# Shaping a minibinder against a bacterial cyclase/dehydrase

The target, a bacterial cyclase/dehydrase: MPIYEKRSRIAATPERVFAFHEAPDALERLTPPWESARVLEKSAGIDVGAKVALVMRLGPVSIRWDAEHTAYEKGRMFQDVQRKGPFRKWEHTHTMLPDGEGGCWLVDRIDYEVPLGKLGTWVADRMVRKRLERMFTYRHDLTRRACEERT

The starting minibinder, 69 residues long: EEEEEAFEEAIFAFTRFLARAKRRAKGSPAYQLVIFITFLFQDVFGPTYRRAARRRGLSGDDEEDEEEQ

Folding the sequences together gives this model.
């Protein structure tokens, strides 16, 4: 089962990094501009049971993506899963770990399955990983800039 | 030049095919496959599609397909 993981060290407390992700506008801020994704509906907060509906677009083709939050530990982690969307399975775990020096390891882990046979899965996996790497590089850089105060 | 335009036209045609396939596949196992293929190529082909569509005078508003309420 494919797993994508990105881990970055951020010179800010886990609590600060977590709060950045919990902010009401976090989803919009963390969506890269090249991802044609728009929030249709979302619950307040990210507690267990909170829901998000997104739409993504390629020309005349739209994709609806419904997600639901399934785990929450304030200051440490939260998790969401796809309920409706392009993947057979998508489970995203966000973790903020102390780094032992007052900073934080931000870890994004995605456990996914694509809706293809064995050969198609092998080919698609490389494309999925490349897109996720580009997206999470953006997200981790943004989080670093926002949470590491130097002004 | 001729190769670049041919590529853009192919992407345009492929994207329009995906739109047709989505409508036809609704309610069948193929629907999720079409949606996944769309996801896979959305960030790569988006700009290319928009260039070809603009050449034909198409706009985003005129191209919207069905969205759930």
């Amino acid at each position: 089962m494919p797993i994508y993981e990105k881990r970055s060290r951020i010179a800010a407390t886990p609590e600060r990094v977590f709060a950045f992700h919990e902010a009401p506008d976090a989803l919009e801020r963390l969506t890269p501009p090249w991802e044609s994704a728009r929030v249709l509906e979302k619950s307040a907060g990210i507690d267990v049971g909170a829901k998000v509906a997104l739409v993504m677009r390629l020309g005349p083709v739209s994709i609806r993506w419904d997600a639901e939050h399934t785990a929450y530990e304030k200051g440490r982690m939260f998790q969401d899963v796809q309920r409706k969307g392009p993947f057979r399975k998508w489970e995203h775990t966000h973790t903020m770990l102390p780094d032992g020096e007052g900073g934080c390891w931000l870890v994004d882990r995605i456990d996914y399955e694509v809706p293809l046979g064995k050969l198609g899965t092998w080919v698609a996996d490389r494309m999925v990983r490349k897109r996720l790497e580009r997206m999470f590089t953006y997200r981790h850089d943004l989080t670093r800039r926002a949470c590491e105060e130097r002004t | 030049e001729e190769e670049e335009e041919a590529f853009e036209e192919a992407i345009f045609a492929f994207t329009r095919f995906l739109a047709r396939a989505k409508r036809r596949a609704k309610g069948s196992p193929a629907y999720q496959l079409v949606i996944f293929i769309t996801f896979l190529f959305q960030d790569v082909f988006g700009p290319t599609y928009r260039r070809a569509a603009r050449r034909r005078g198409l706009s985003g508003d005129d191209e919207e397909d069905e969205e759930e309420q």

The site on the target comprised strands bearing Met56, Leu58, Ile63 and Trp65, the Gly59–Pro60 turn between them, loops around Pro86 and Pro115, and a helical face from Ala124 to Arg131. The binder's second helix lay across this largely nonpolar surface, while its first helix and acidic tail met the turn and neighbouring strands.

All structures and changes in binding described here were predicted, not measured. Each mutant was compared with its parent, the best design at that point.

## The tail's end and the second helix

Q69D sharply lowered predicted affinity. The binder's last residue, Gln69, had only grazed target Arg64, yet the mutant could not be placed reliably on the target. So faint a contact did not explain so large a loss.

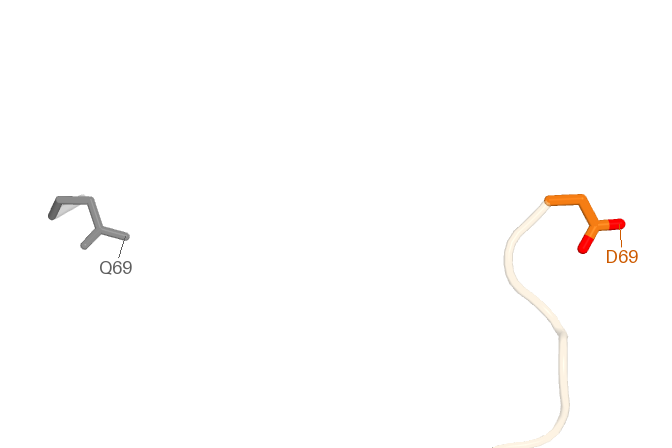
Q69D on the parent's pose, with the old side chain gray and the new orange; target residues, blue in other close-ups, are too distant to appear. These views use one predicted model apiece and draw its polar contacts as dashes; a bond that most other predictions lack is treated as absent in the text.

With A19L+F39D+D43L, modelled binding dropped steeply, and no dependable complex emerged. In the parent, Ala19 touched target Pro60, Asp43 formed salt bridges with target Arg131 and Arg134, and Phe39 nestled among target Met56, Trp65, Pro86, Phe87 and Arg131. Putting a carboxylate into that mostly nonpolar pocket was probably costly, although the substitutions were not separated.

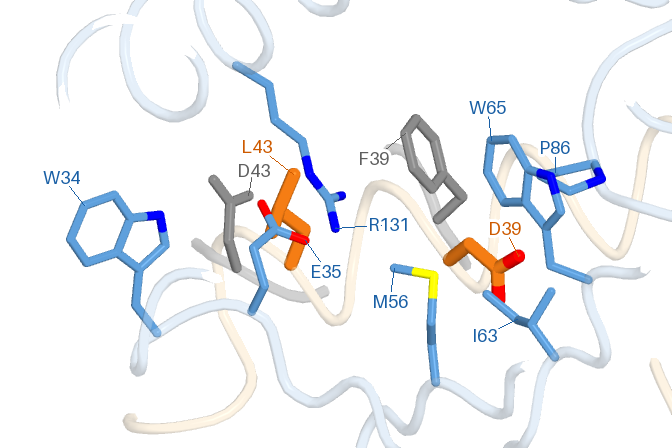
F39D and D43L on the parent's pose, near target Glu35, Met56, Trp65 and Arg131.

The Q42R mutant was predicted to bind far more loosely, with no trustworthy binding mode. Binder Gln42 had rested against target Leu58 and hydrogen-bonded to target Arg131. Arginine cannot accept that bond and would bring a second positive charge close by, which may explain the loss.

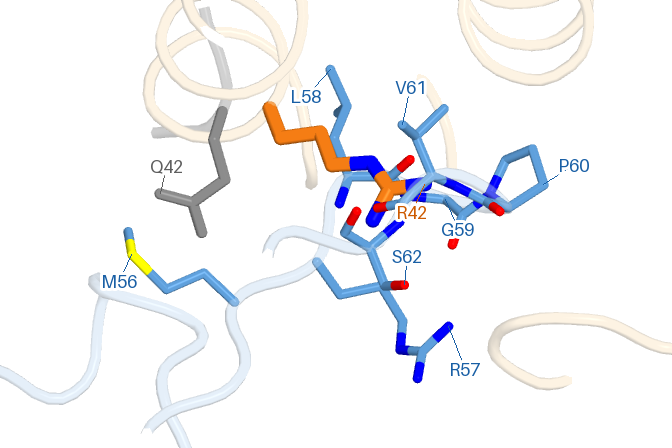
Q42R on the parent's pose, beside target residues Met56 to Ser62.

## Around the target's turn

T15V improved predicted binding and was kept in the new parent. On the binder's first helix, Thr15 had touched target Leu58; Val15 held that contact and also reached target Pro60, while binder Glu63 gained contact with target Gly59. Valine has threonine's shape with a methyl in place of the hydroxyl, which plausibly suited this nonpolar patch better.

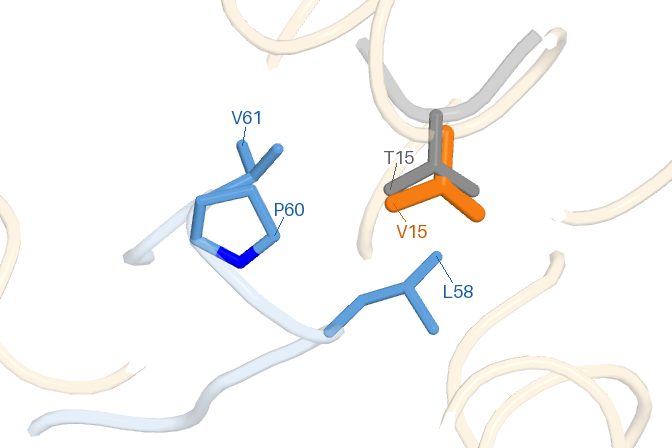
T15V beside target Leu58, Pro60 and Val61.

E63T left expected binding about unchanged and was not retained. In the binder's tail, Thr63 lay against target Gly59 as glutamate had. Nearby contacts were reshuffled, with target Leu58 gaining binder Phe41 and Tyr49 but losing Thr38, to no evident advantage.

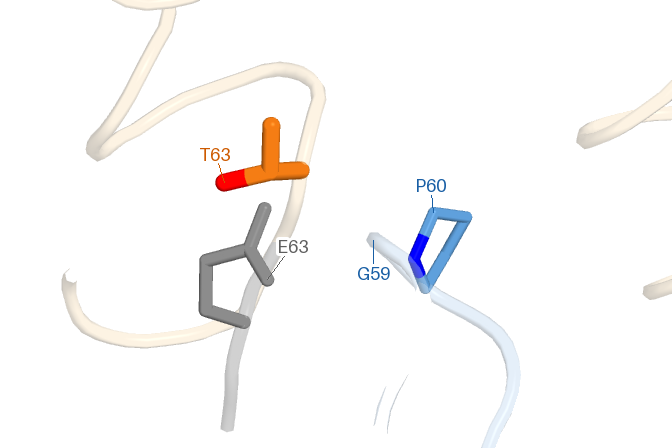
E63T near target Gly59 and Pro60, with the parent overlaid on the mutant's pose.

In silico, the affinity of the E68Y mutant was on par with the parent's. Binder Glu68 had only brushed target Leu40, whereas Tyr68 lay across target Val55 and Arg57; binder Glu63 meanwhile left target Gly59. New packing at the rim brought no clear benefit, so Glu68 stayed.

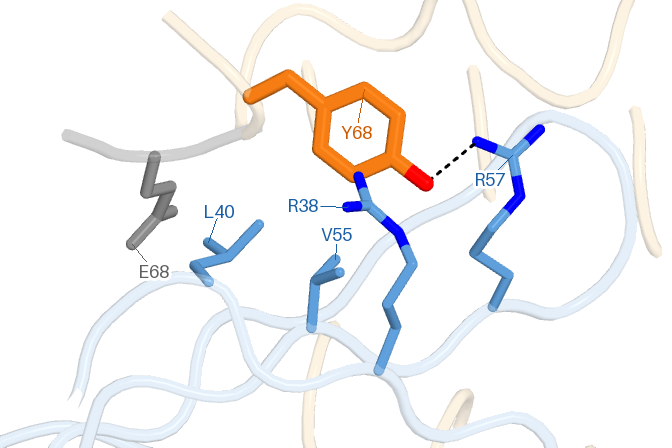
E68Y near target Arg38, Leu40, Val55 and Arg57, with the parent overlaid on the mutant's pose.

## The second helix's face and the adjoining tail

Q32I+Q42M+D43W gave lower computed affinity than the parent. Binder Ile32 still touched target Pro115 but lost glutamine's hydrogen bonds to the backbone of target Gly85 and Phe87. Binder Met42 extended its packing to target Val61 and Ile63, giving up the bonds that Gln42 made in this parent to target Arg131 and the backbone of Glu35 and Arg57. Binder Trp43 lay on target Val128 and Arg131 without the salt bridge to Arg134. Added nonpolar contact apparently did not repay the lost polar bonds, though no single substitution could be blamed.

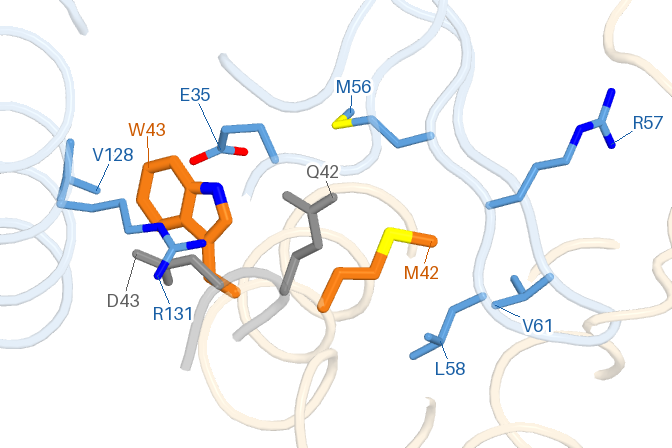
Q42M and D43W among target Glu35, Met56, Arg57, Leu58, Val128 and Arg131.

Given E63L, predicted binding stayed level, and the parent was retained. Binder Glu63 had touched target Gly59, but Leu63 found no lasting partner, suggesting that this tail contact contributed little.

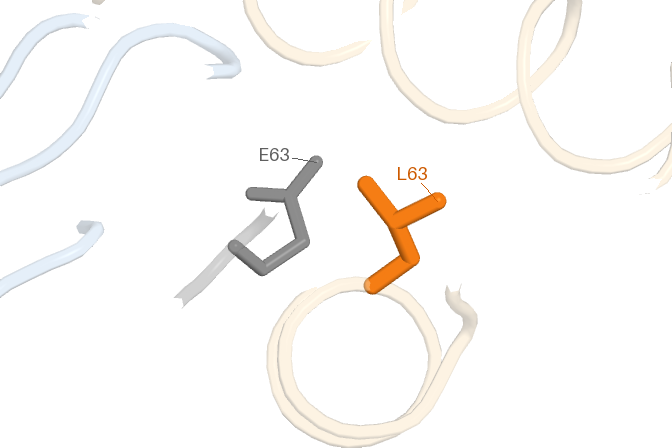
E63L, with the parent overlaid on the mutant's pose and no target residue near enough to draw.

The F36L+D43M+E67L mutant bound more loosely in the model. Binder Phe36 had spanned the target's loops and helix; the smaller Leu36 kept target Pro86 and Val114 to Leu116 but lost Phe87, Ala124 and Val128. Binder Met43 exchanged a salt bridge for wider packing along the target helix, and binder Leu67 lost glutamate's already faint contacts. An underfilled pocket at position 36 was a reasonable explanation, but that substitution was not tested alone.

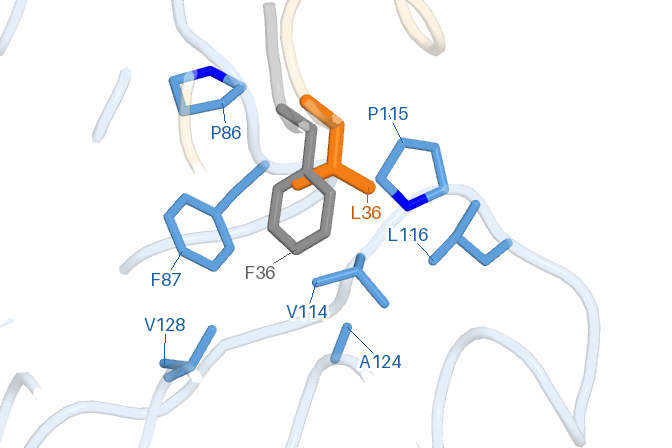
F36L among target Pro86, Phe87, Pro115, Leu116, Ala124 and Val128.

E63W brought neither predicted gain nor loss and was set aside. Binder Trp63 covered target Pro60 as well as Gly59, and binder Glu68 gained a salt bridge with target Arg57. Glutamate, threonine, leucine and tryptophan had now performed alike here, as might be expected of a flexible, peripheral position.

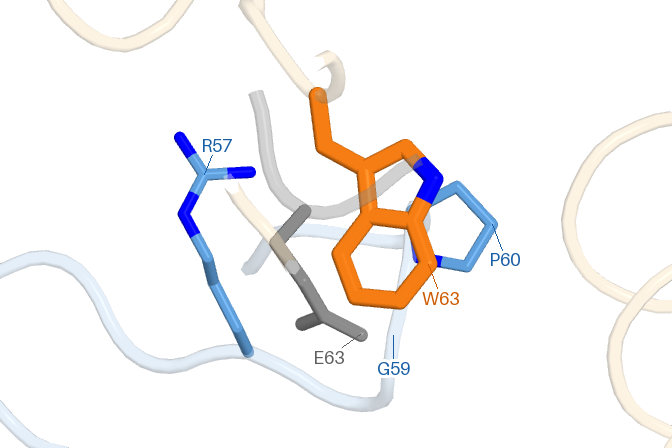
E63W beside target Arg57, Gly59 and Pro60.

## The pocket beside target Pro86 and its edges

F39H was predicted to weaken binding greatly, leaving no reliable placement. Histidine preserved an aromatic ring at binder position 39, but a smaller and more polar one. The pocket lined by target Met56, Trp65, Pro86 and Phe87 seemed to require hydrophobic bulk as well as a flat shape.

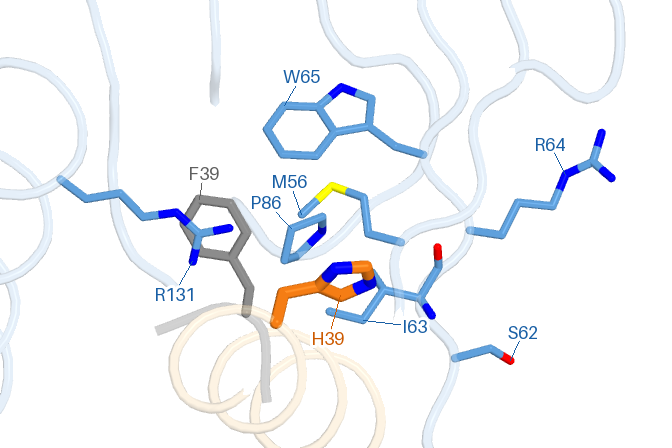
F39H on the parent's pose, among target Met56, Ile63, Trp65, Pro86 and Arg131.

The computed affinity of Q32I+L40D+Q42V declined severely, and no convincing complex formed. Binder Leu40 had lain against target Ala124 and Met127, an unpromising place for a charge. The other substitutions removed the hydrogen-bonding amides of binder Gln32 and Gln42, so any of the three could have contributed.

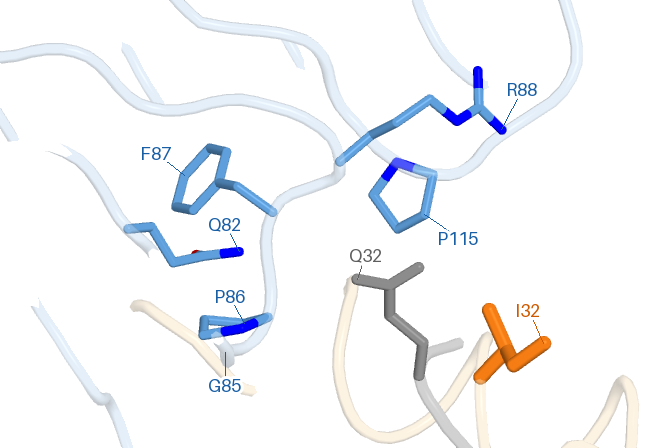
Q32I on the parent's pose, near target Gly85, Pro86, Phe87 and Pro115.

A19L+I35L+D43G had higher predicted affinity and became the parent, with Val15 carried along. Binder Leu19 reached target Val61 as well as Pro60. Binder Leu35 kept target Ile63 and Pro86 while releasing Gly85. Binder Gly43 scarcely met target Arg131, losing the salt bridge to Arg134 but also removing a negative charge from beside target Glu35.

Elsewhere, binder Gln32 gained target Pro86, and binder Phe41 and Tyr49 moved onto target Leu58 from Met127 and Pro60, respectively. Fuller packing at the turn and relief of charge repulsion may both have helped, but the gain belonged to the combination.

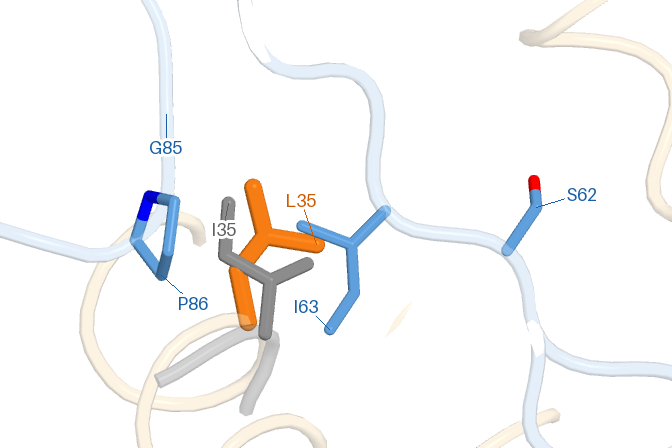
I35L beside target Ser62, Ile63, Gly85 and Pro86.

With F39N, modelled binding fell drastically, and the binder had no well-defined position. A small polar amide presumably could not replace the packing of binder Phe39 against target Met56, Trp65 and Phe87. This agreed with the histidine mutant and the combination containing aspartate.

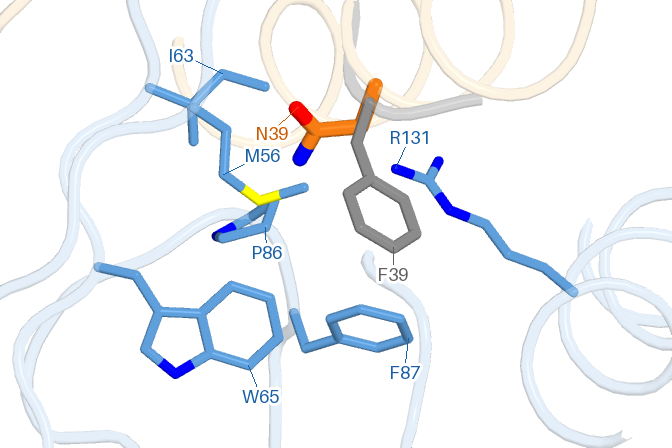
F39N on the parent's pose, among target Met56, Trp65, Pro86, Phe87 and Arg131.

## The target's loop backbone and the binder's tail

The Q32R+G60E+E66D mutant was predicted to bind much like the parent and was not adopted. Binder Arg32 reproduced glutamine's hydrogen bonds to the backbone of target Gly85 and Phe87. In the binder's tail, Glu60 merely skimmed target Arg57, where glycine had made no stable contact, and position 66 remained unengaged.

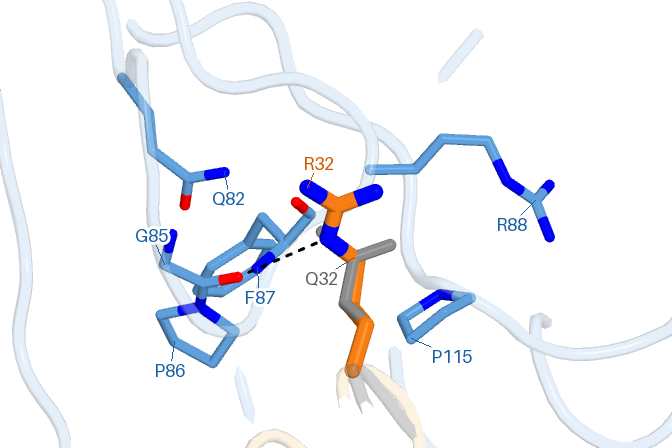
Q32R, from Q32R+G60E+E66D, near target Gly85, Pro86, Phe87 and Pro115.

Q32R+D65E+E66D likewise gave no computed gain or loss, and the parent stood. Binder Asp65 had hydrogen-bonded to target Ser62 and, backbone to backbone, to target Pro60; Glu65 only brushed them. With binder Arg32 again holding the loop, those tail bonds appeared dispensable.

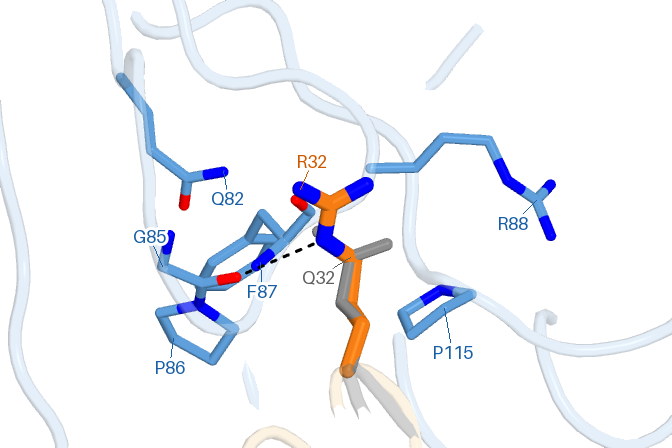
Q32R, from Q32R+D65E+E66D, near target Gly85, Pro86, Phe87 and Pro115.

Q32R alone left expected binding essentially unchanged, so Gln32 remained. Both side chains bonded to the same target backbone groups and rested on target Pro86 and Pro115. Length and a hydrogen-bond donor, which isoleucine lacked, seemed to matter more here than charge.

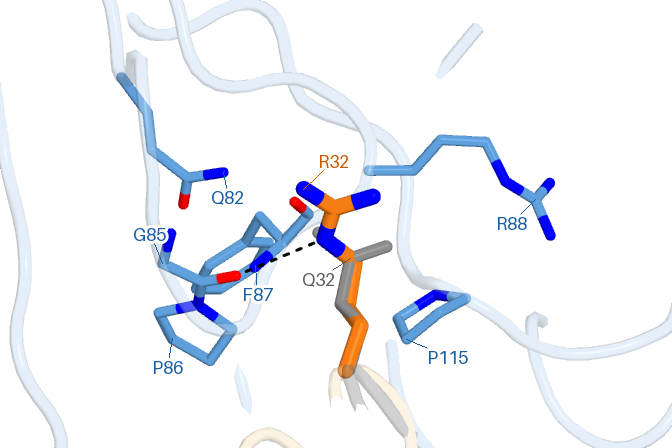
Q32R alone, near target Gly85, Pro86, Phe87 and Pro115.

## The whole interface

The best design carried T15V+A19L+I35L+D43G and was predicted to bind better than the starting minibinder, with a confidently modelled interface.

Its sequence: EEEEEAFEEAIFAFVRFLLRAKRRAKGSPAYQLVLFITFLFQGVFGPTYRRAARRRGLSGDDEEDEEEQ

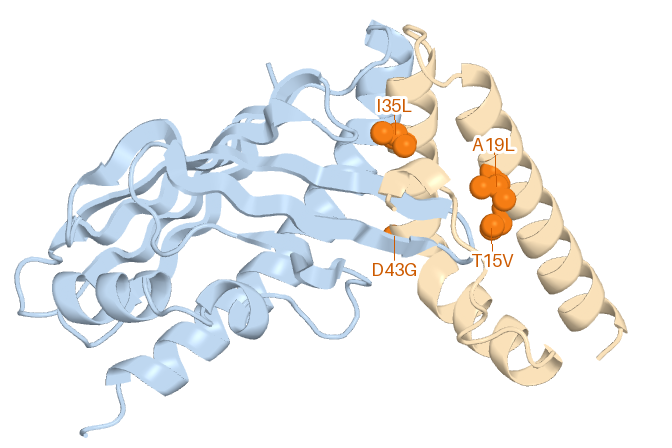
The final complex, with the target pale blue, the binder pale orange and side chains that differ from the start as orange spheres.

The predictions favored a binder anchored by hydrophobic residues on its second helix. Phe39 had the strongest support, since every mutant with a polar replacement fared far worse. The case for a large aromatic at 36 and a nonpolar residue at 40 rested on contacts and combined substitutions. Around this core, the models favored a long hydrogen-bond donor at binder position 32, glutamine or arginine, and glutamine at 42, facing target Arg131.

Near the target's turn, they preferred valine to threonine at binder position 15, while Leu19, Leu35 and Gly43 were favored as a set. The changes to avoid were polarity at 39, arginine at 42, and wholesale exchange of the helix's polar contacts for nonpolar ones. Extra contacts from the binder's tail offered no predicted benefit, although the unexplained loss with Q69D argued for keeping its terminal glutamine.